# Reading a binder interface on a sulfate transporter, one edit at a time

## The target and its site

The target is a sulfate transporter from Dactylosporangium, or possibly one domain of it. The binder is a 91-residue minibinder. Each variant below changes the running best, which is the most favorable design so far and is at first the starting design. The structures and binding outcomes here are all computed, not measured, and only experiments could confirm them.

Target sequence: MKDALIIDGELTVAVAAEQQARLRAFLERGTAADVDLSGVTELDTAGLQLLLVARREAAQRGITLTFHNPSRAVHDVFVMAHLDLDGAPR

Starting binder sequence: MWLDLELAQIIQVLLAVAIDNDNFYFALPDKKDPDYYTFYLIYIKGGEERVAVIEFERKDGKLRVRVRLIKPDKEIDKILALTLEKLKAAQ

Predicted structure:
């Protein structure tokens, strides 16, 4: 059984390469991936892109990826983009 | 180019392009004005580098889009052309 990947702090263009590599490595570990977003203090559209790329990559590999406990910062960006964490654009 | 799109639609188009082009991200600048905003296309392999600007300006109810390379680059031109094509198709 795999532990959740915890993302704390900013999830922005400034850290996008590092966090993308981290997420990709996490996905390669198995068939289920749980990511906790409660500690995300800042998210920009690059961070949004990073999360959506991870969801697409998981789907391509048959991995169940779940984003848990979105912080206010995460929620606000998804609202701005008219997107749901668990679904397609609305 | 002139568009009839809202910010959310623009974000979704840019994300669709970026998702297909590894190492590239679109980033919104610090401040947002509903009638004037920019996105930067960022290349992040080996660091963060701004490579292009996509500027949106609403004028008389219509949204003008302009693109600008920061440096000449054929790959970036191709990504920008695809982006404009998809923006046009989305309206």
């Amino acid at each position: 059984m795999k532990d959740a990947l915890i993302i704390d702090g900013e999830l922005t263009v400034a850290v996008a390469a590092e966090q993308q590599a981290r997420l990709r490595a996490f996905l390669e570990r198995g068939t289920a991936a749980d990511v906790d977003l409660s500690g995300v203090t800042e998210l920009d559209t690059a961070g949004l892109q990073l999360l959506l790329v991870a969801r697409r990559e998981a789907a391509q590999r048959g991995i169940t990826l779940t984003f848990h406990n979105p912080s206010r910062a995460v929620h606000d960006v998804f609202v701005m983009a008219h997107l749901d964490l668990d679904g397609a654009p609305r | 180019m002139w568009l009839d799109l809202e910010l959310a639609q623009i974000i979704q188009v840019l994300l669709a392009v970026a998702i297909d082009n590894d190492n590239f991200y679109f980033a919104l600048p610090d401040k947002k004005d509903p009638d004037y905003y920019t996105f930067y296309l960022i290349y992040i392999k080996g660091g963060e580098e701004r490579v292009a600007v996509i500027e949106f300006e609403r004028k008389d109810g219509k949204l003008r889009v302009r693109v600008r390379l920061i440096k000449p680059d054929k790959e970036i031109d191709k990504i920008l052309a695809l982006t404009l094509e998809k923006l046009k198709a989305a309206q």

The site on the target is mostly greasy, with a few polar and charged spots. One helix offers A16, A17, Q20 and R24, a second runs from T45 to R56, and M80 and A81 sit near H82 and L83. The binder meets it with helix 1 and strand 2. On helix 1, L7, A8 and I11 lie near target M80 and A81, L15 covers L48 and Q49, and D20 forms a salt bridge with R56. On strand 2, Y25 reaches the helix carrying A16 and Q20, while the backbones of F24, F26 and L28 hydrogen-bond to Q49 or T45.

## Strand 2 meets helix 1

Do F26→I and A27→E, both on strand 2, cost us anything in binding to the target? Yes, binding is predicted to weaken, so the starting design remains the running best. F26 loses its backbone hydrogen bond to target T45, and I26 makes only slight contact there. A27 rested against target V13; E27 leaves it for a faint touch on T45. A charged side chain is probably a poor replacement for a small greasy one beside V13, though the two edits can't be separated.

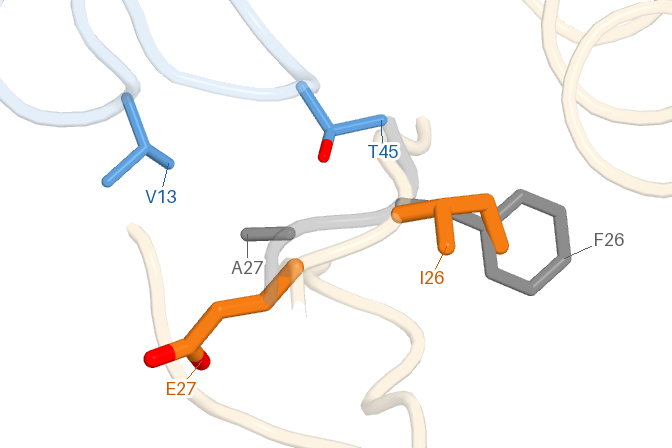
Close-up of F26→I and A27→E, with the old side chains gray, the new ones orange, and target residues V13 and T45 blue. Only one of the repeated predictions is pictured each time, with dashes for its possible hydrogen bonds; a bond that most other predictions lack is treated as absent in the text.

Is the effect of Y25→N, F26→Y and I44→L on affinity positive, negative, or null? Negative, by prediction, and the running best stays. Y25 packs against target A16, A46 and Q49 and hydrogen-bonds to Q20, while I44 on strand 3 rests against A16 and A17. The variant's modelled placement is too uncertain to show which contacts survive. N25 is smaller and has no ring to fill that space, which may contribute.

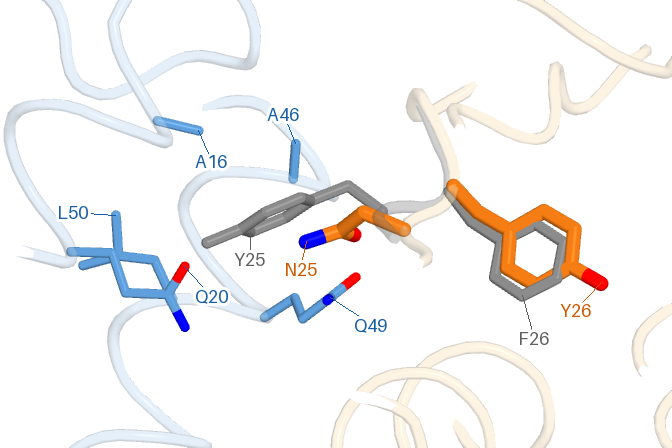
Close-up of Y25→N and F26→Y laid onto the earlier design's pose, near target residues A16, Q20, A46, Q49 and L50.

I'm deciding whether to order the variant with L7→F, L15→R and F26→I. Does it bind the target better or worse than the running best? Much worse, according to the prediction, so nothing is carried forward. In helix 1, L7 sits on target M80 and L15 on L48 and Q49. The new contacts can't be read reliably. R15 would bring a positive charge to a largely greasy patch, a plausible problem, but the three edits share the result.

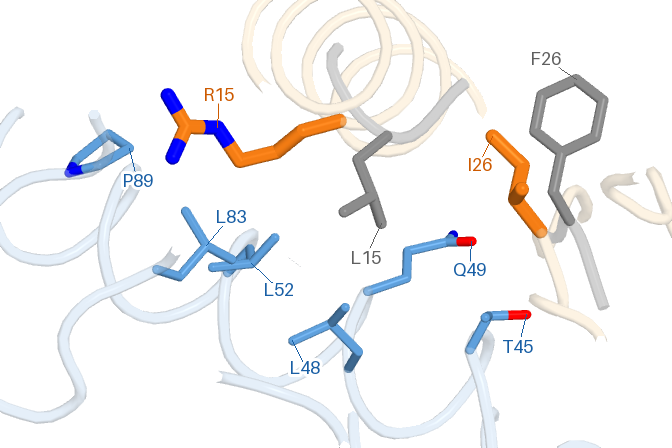
Close-up of L15→R and F26→I, with target residues T45, L48, Q49, L52, L83 and P89.

Does Y25→N on its own cost us anything in binding to the target? Yes, a great deal of predicted binding is lost, and the running best is unchanged. Again the variant has no dependable pose, so its contacts stay unknown. What N25 lacks is clear: the aromatic ring that Y25 lays against target A16, A46 and Q49. With no other edit present, this large predicted drop belongs to position 25.

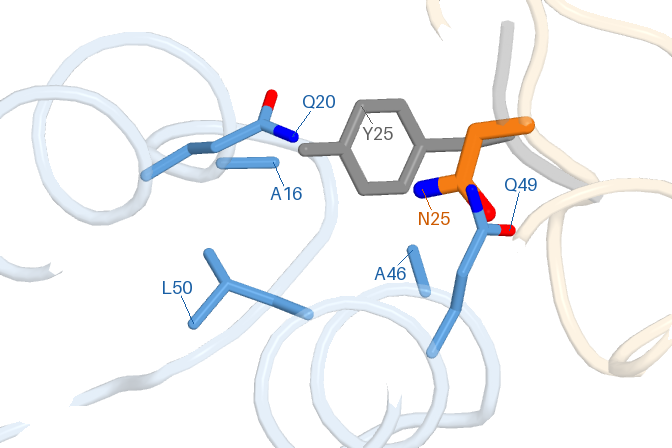
Close-up of Y25→N laid onto the earlier design's pose, with target residues A16, Q20, A46, Q49 and L50.

## Position 26 and the end of helix 1

Is the effect of F26→S on affinity positive, negative, or null? Positive, by prediction, and S26 enters the running best. F26 had a backbone hydrogen bond to target T45. S26 keeps it, adds another to Q49, and gains a backbone-to-backbone bond with A46. That extra bonding may outweigh what goes elsewhere: A18 leaves Q49, and Y25 gives up its packing on A46 and Q49.

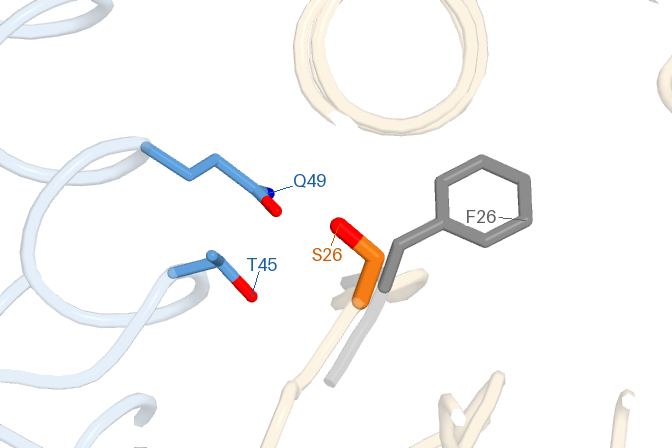
Close-up of F26→S, with target residues T45 and Q49.

I'm thinking of ordering the I19→Q variant. Does it bind the target better or worse than the running best? Worse; predicted binding drops and I19 stays. Near the end of helix 1, I19 packs against target L52 and V53, and its backbone hydrogen-bonds to R56. Q19 keeps only the V53 contact, although A18 regains Q49. A long polar side chain is probably less at home than isoleucine beside two greasy residues.

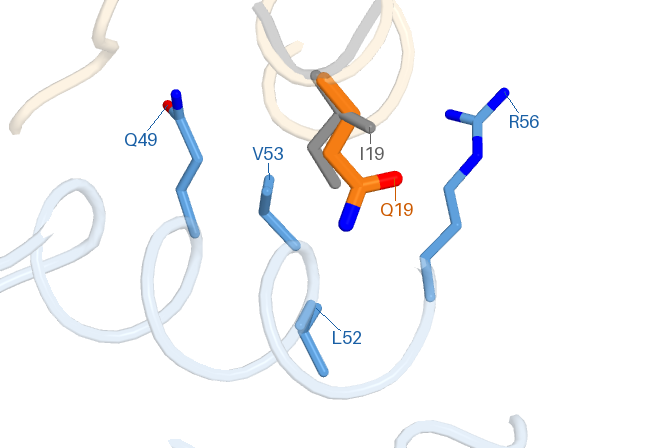
Close-up of I19→Q, with target residues Q49, L52, V53 and R56.

Do I19→T and I42→V together cost us anything in binding to the target? No real cost; predicted binding holds about level, and the running best is kept as it was. T19 retains V53 but loses L52 and the bond to R56, just as Q19 did. V42, on strand 3, still rests against target V13. Lost contacts alone therefore don't explain the drop with Q19. Threonine is smaller than glutamine, which may make it easier to accommodate, but I42→V could also be compensating.

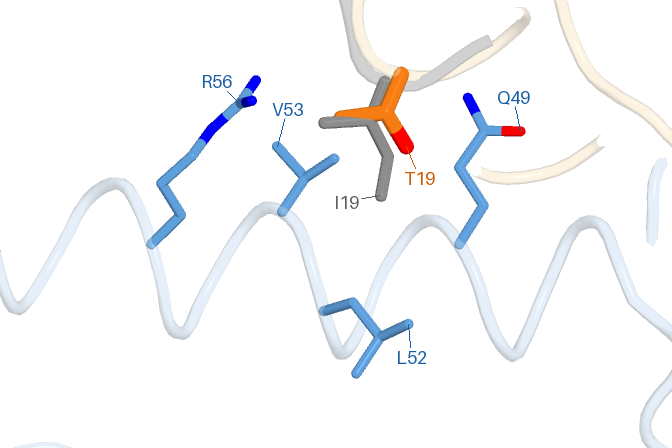
Close-up of I19→T, with target residues Q49, L52, V53 and R56.

## Along strand 2

Is the effect of F24→Y and A27→V on affinity positive, negative, or null? Positive, by prediction, and both edits join the running best. Y24 keeps the backbone hydrogen bond to target Q49, and V27 keeps its place against V13. Y25 now also reaches V13 and A46, while I19 trades L52 for Q49. I11 loses T45, and I42 loses V13. Valine offers V13 more greasy surface than alanine, a likely help, but the pair was tested only together.

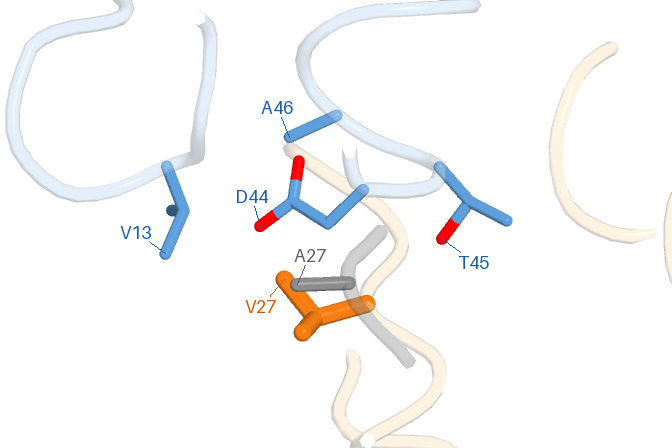
Close-up of A27→V, with target residues V13, D44, T45 and A46.

I'm weighing an order for the L28→Q variant. Is it a better or worse binder than the running best? Far worse, by prediction, so L28 stays. L28 packs against target M80 and hydrogen-bonds through its backbone to T45. Q28 loses both and sits against D44 instead. Small gains by Q12, I19 and Y25 don't rescue it. The likely reason is a polar side chain replacing a greasy one that had covered M80.

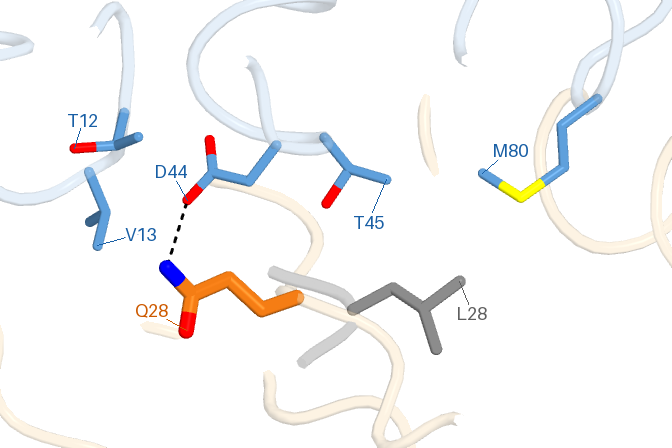
Close-up of L28→Q, with target residues T12, V13, D44, T45 and M80.

Do D20→E and L28→V cost us anything in binding to the target? Yes, the predicted loss is large, and neither edit is kept. E20 still forms the salt bridge with target R56. V28 keeps its backbone bond to T45 but now packs there rather than on M80. Valine is shorter than leucine, so poorer cover of M80 is a reasonable suspicion. The S26 backbone bond to Q49 also disappears, and the pairing leaves the blame unsettled.

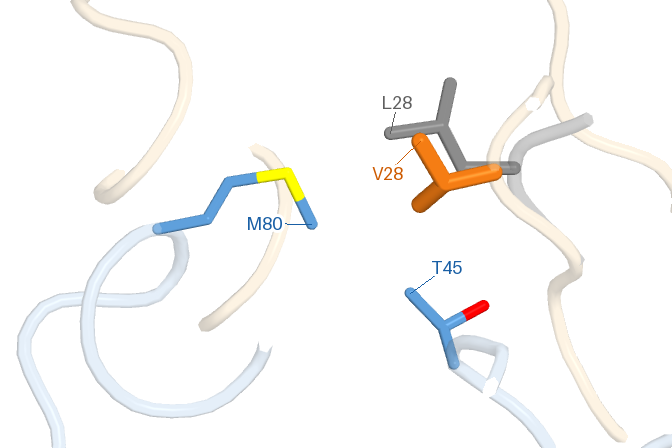
Close-up of L28→V, with target residues T45 and M80.

Is the effect of Y25→H and V27→Y on affinity positive, negative, or null? Negative, by prediction, and the running best stands. H25 has only slight contact with target A16, A46 and Q49 and no longer bonds to Q20. Y27, in contrast, still packs against V13 and adds a backbone hydrogen bond to T45. The contacts point toward position 25, where histidine's smaller ring may fill less space, but they don't prove it.

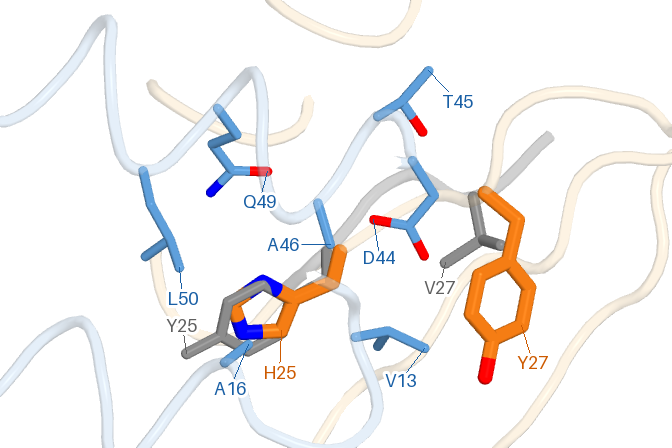
Close-up of Y25→H and V27→Y, with target residues V13, A16, D44, T45, A46, Q49 and L50.

## Helix 1 and the Y25 pocket

I'm considering the variant with A18→G, Y25→L and A89→K. Does it bind the target better or worse than the running best? Far worse, by prediction, and all three edits are dropped. A18 only grazes target Q49, and A89 on helix 2 has no lasting contact, so Y25 has the most to lose. The variant's pose is too unsure to read. Leucine is greasy but has neither a ring nor a hydroxyl, so its side chain can't replace the hydrogen bond to Q20.

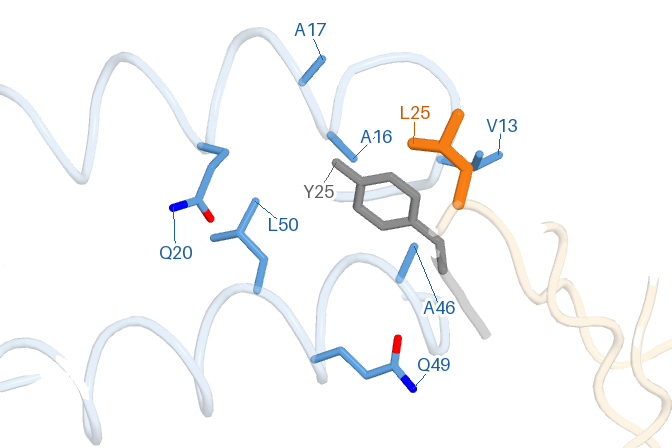
Close-up of Y25→L, with target residues V13, A16, A17, Q20, A46, Q49 and L50.

Does L15→Y cost us anything in binding to the target? Yes, some binding is predicted to be lost, and L15 remains. L15 packs against target L48 and Q49; Y15 moves to L52. Around it, D20 loses its salt bridge with R56 and Y24 its backbone bond to Q49, while L14 gains a backbone bond to Q49. Tyrosine is bulkier than leucine, and that may disturb a well-filled spot.

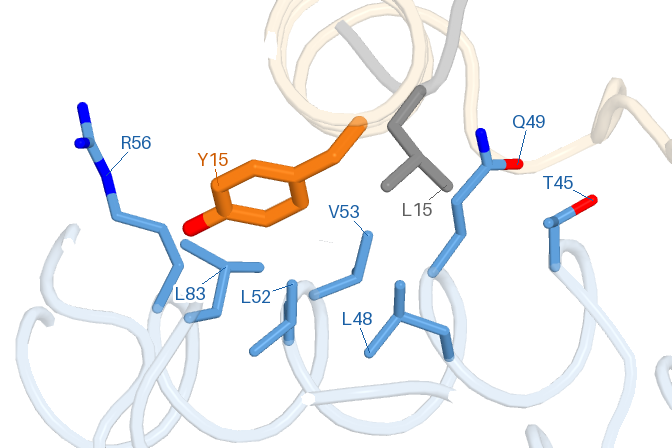
Close-up of L15→Y, with target residues T45, L48, Q49, L52, V53, R56 and L83.

Is the effect of Q12→N and I19→K on affinity positive, negative, or null? Strongly negative, by prediction, so the running best holds. N12 keeps its side-chain hydrogen bond to the backbone of target A81 but loses its packing on L83. K19 leaves Q49 and V53, keeping only a backbone bond to R56. D22 gains a salt bridge with R24 but also lies near E57, another negative charge. A positive K19 close to R56 is probably unwelcome, though Q12→N may share the harm.

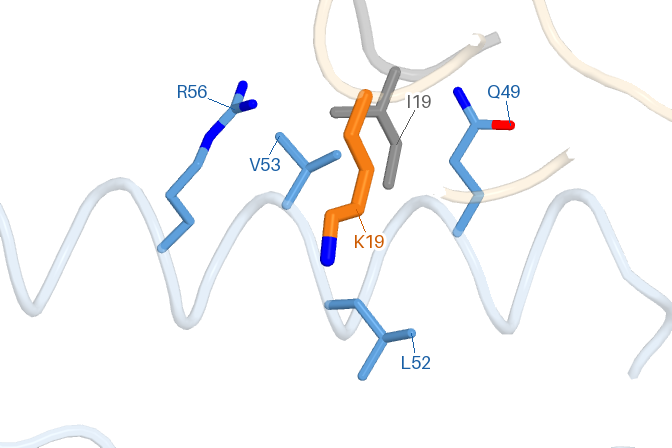
Close-up of I19→K, with target residues Q49, L52, V53 and R56.

## Helix 2, Y25 and strand 4

I'm deciding whether to order the L80→A variant. Does it bind better or worse than the running best? Neither; predicted binding is about the same, and the running best is left unchanged. L80 is on helix 2 and has no lasting contact with the target, and neither does A80. With nothing at the interface to gain or lose, a flat result is unsurprising.

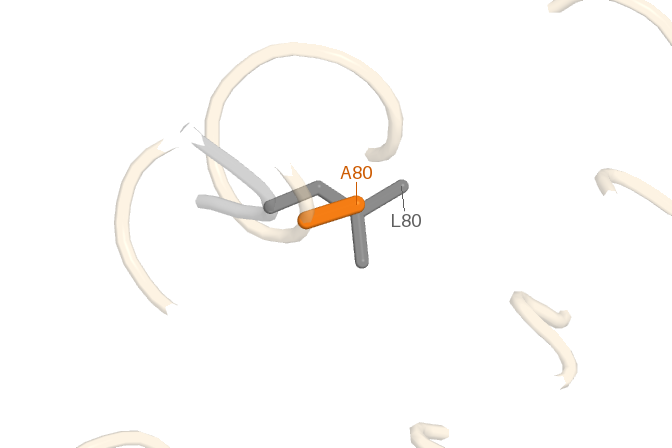
Close-up of L80→A, where no target residue is close enough to be drawn.

Does Y25→F cost us anything in binding to the target? Yes, predicted binding falls, and Y25 stays. F25 still packs against target A16, A46 and Q49, so the ring keeps much of its role. It loses V13 and the hydrogen bond to Q20. The edit removes just one hydroxyl, so that lost bond is the likeliest reason.

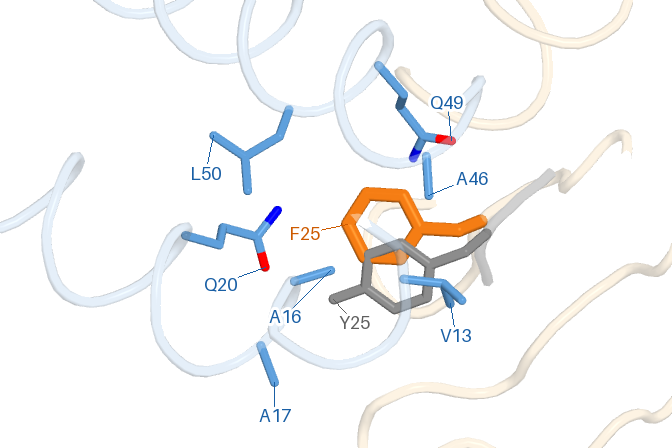
Close-up of Y25→F, with target residues V13, A16, A17, Q20, A46, Q49 and L50.

Is the effect of E48→K on affinity positive, negative, or null? Negative, by prediction, so E48 is retained. In the running best, E48 on strand 4 has no stable contact with the target. K48 packs against target A14 and hydrogen-bonds to its backbone. On contacts alone this looks like a gain, so the contacts don't explain the result.

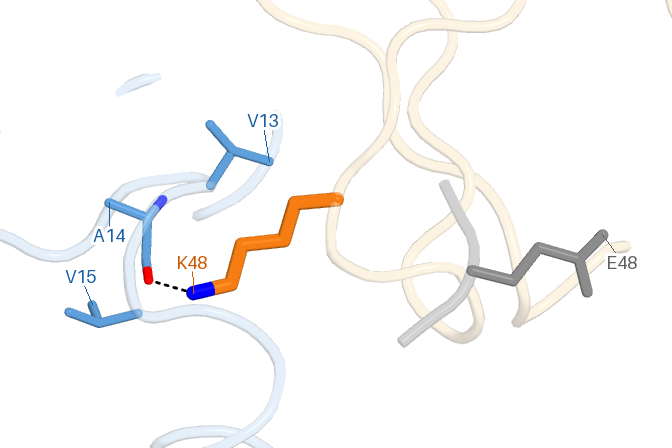
Close-up of E48→K with the old binder laid onto the new pose, near target residues V13, A14 and V15.

## Helix 1 and strand 2 together

I'm looking at an order for the variant with A18→G, S26→F and P29→K. Does it bind the target better or worse than the running best? Better; binding is predicted to improve, and all three edits are carried forward. G18 gains a backbone hydrogen bond to target Q49, which may make up for the one S26 gives up. F26, the starting design's residue, keeps its backbone bonds to T45 and A46. Neither P29 nor K29 has a lasting contact. Q12 and I19 also gain contacts, and no single edit can claim the credit.

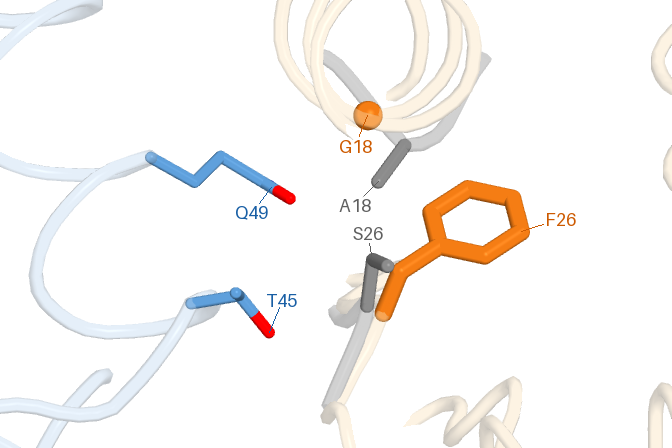
Close-up of S26→F and A18→G, with target residues T45 and Q49.

Do A8→K, I19→L and L28→M cost us anything in binding to the target? Yes, heavily, by prediction, and none is kept. K8 stays against target H82 but loses A81. L19 keeps L52, V53 and its backbone bond to R56, losing only its packing on R56. M28 keeps both T45 and M80, though nearby K31 loses M80. A long, charged K8 where a small alanine fitted is the most suspect change, but the bundle can't confirm it.

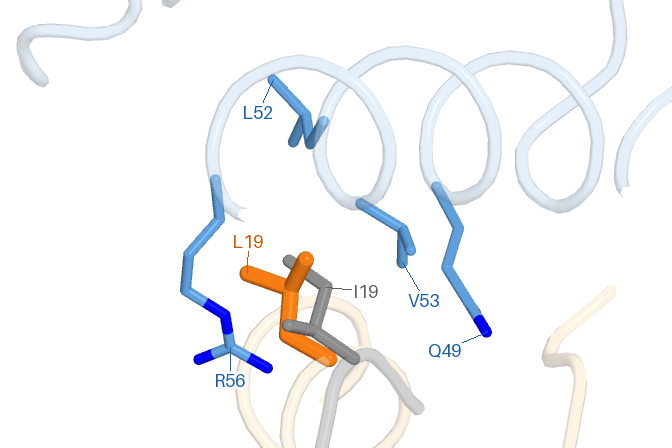
Close-up of I19→L, with target residues Q49, L52, V53 and R56.

## The design that comes out ahead

The overall best is the variant that brought in G18, F26 and K29. It is predicted to bind far better than the starting design, from which it differs by A18→G, F24→Y, A27→V and P29→K.

Final binder sequence: MWLDLELAQIIQVLLAVGIDNDNYYFVLKDKKDPDYYTFYLIYIKGGEERVAVIEFERKDGKLRVRVRLIKPDKEIDKILALTLEKLKAAQ

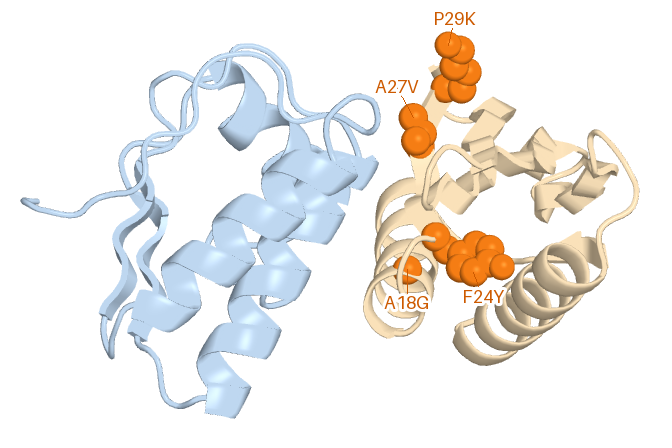
The whole final complex, with the target pale blue, the binder pale orange, and the side chains that differ from the start shown as orange spheres.

## What this target wants from a binder

The predictions favor tyrosine at position 25 most consistently. It combines a ring against target A16 and A46 with a hydrogen bond to Q20. Asparagine and phenylalanine each lower predicted binding alone, and histidine and leucine appear only in losing bundles.

Greasy side chains suit the spots facing greasy target residues. Leucine is favored at 28, over M80 and T45: glutamine alone is strongly unfavorable, while valine and methionine sit in losing bundles that leave their own effects open. Leucine is also favored at 15, against L48 and Q49. Isoleucine at 19 serves L52 and V53 well, though threonine held level alongside I42→V. Valine at 27 suits V13, with its credit shared with Y24.

Position 26 depends more on its surroundings. Its backbone bonds recur in the improving designs, yet serine helped in one setting and phenylalanine came with a gain in another. Glycine at 18 likewise appears in both a winning and a losing bundle.

For polar contacts, the final model keeps Q12 on the backbone of A81 and H82, D20 on R56, and D22 on R24. The predictions give reason to avoid polar side chains over M80 and to be wary of positive charge at 8, 15 and 19, although those three were tested only in bundles. Lysine at 48 is unfavorable by itself despite adding contacts, a reminder that more contacts need not mean stronger predicted binding.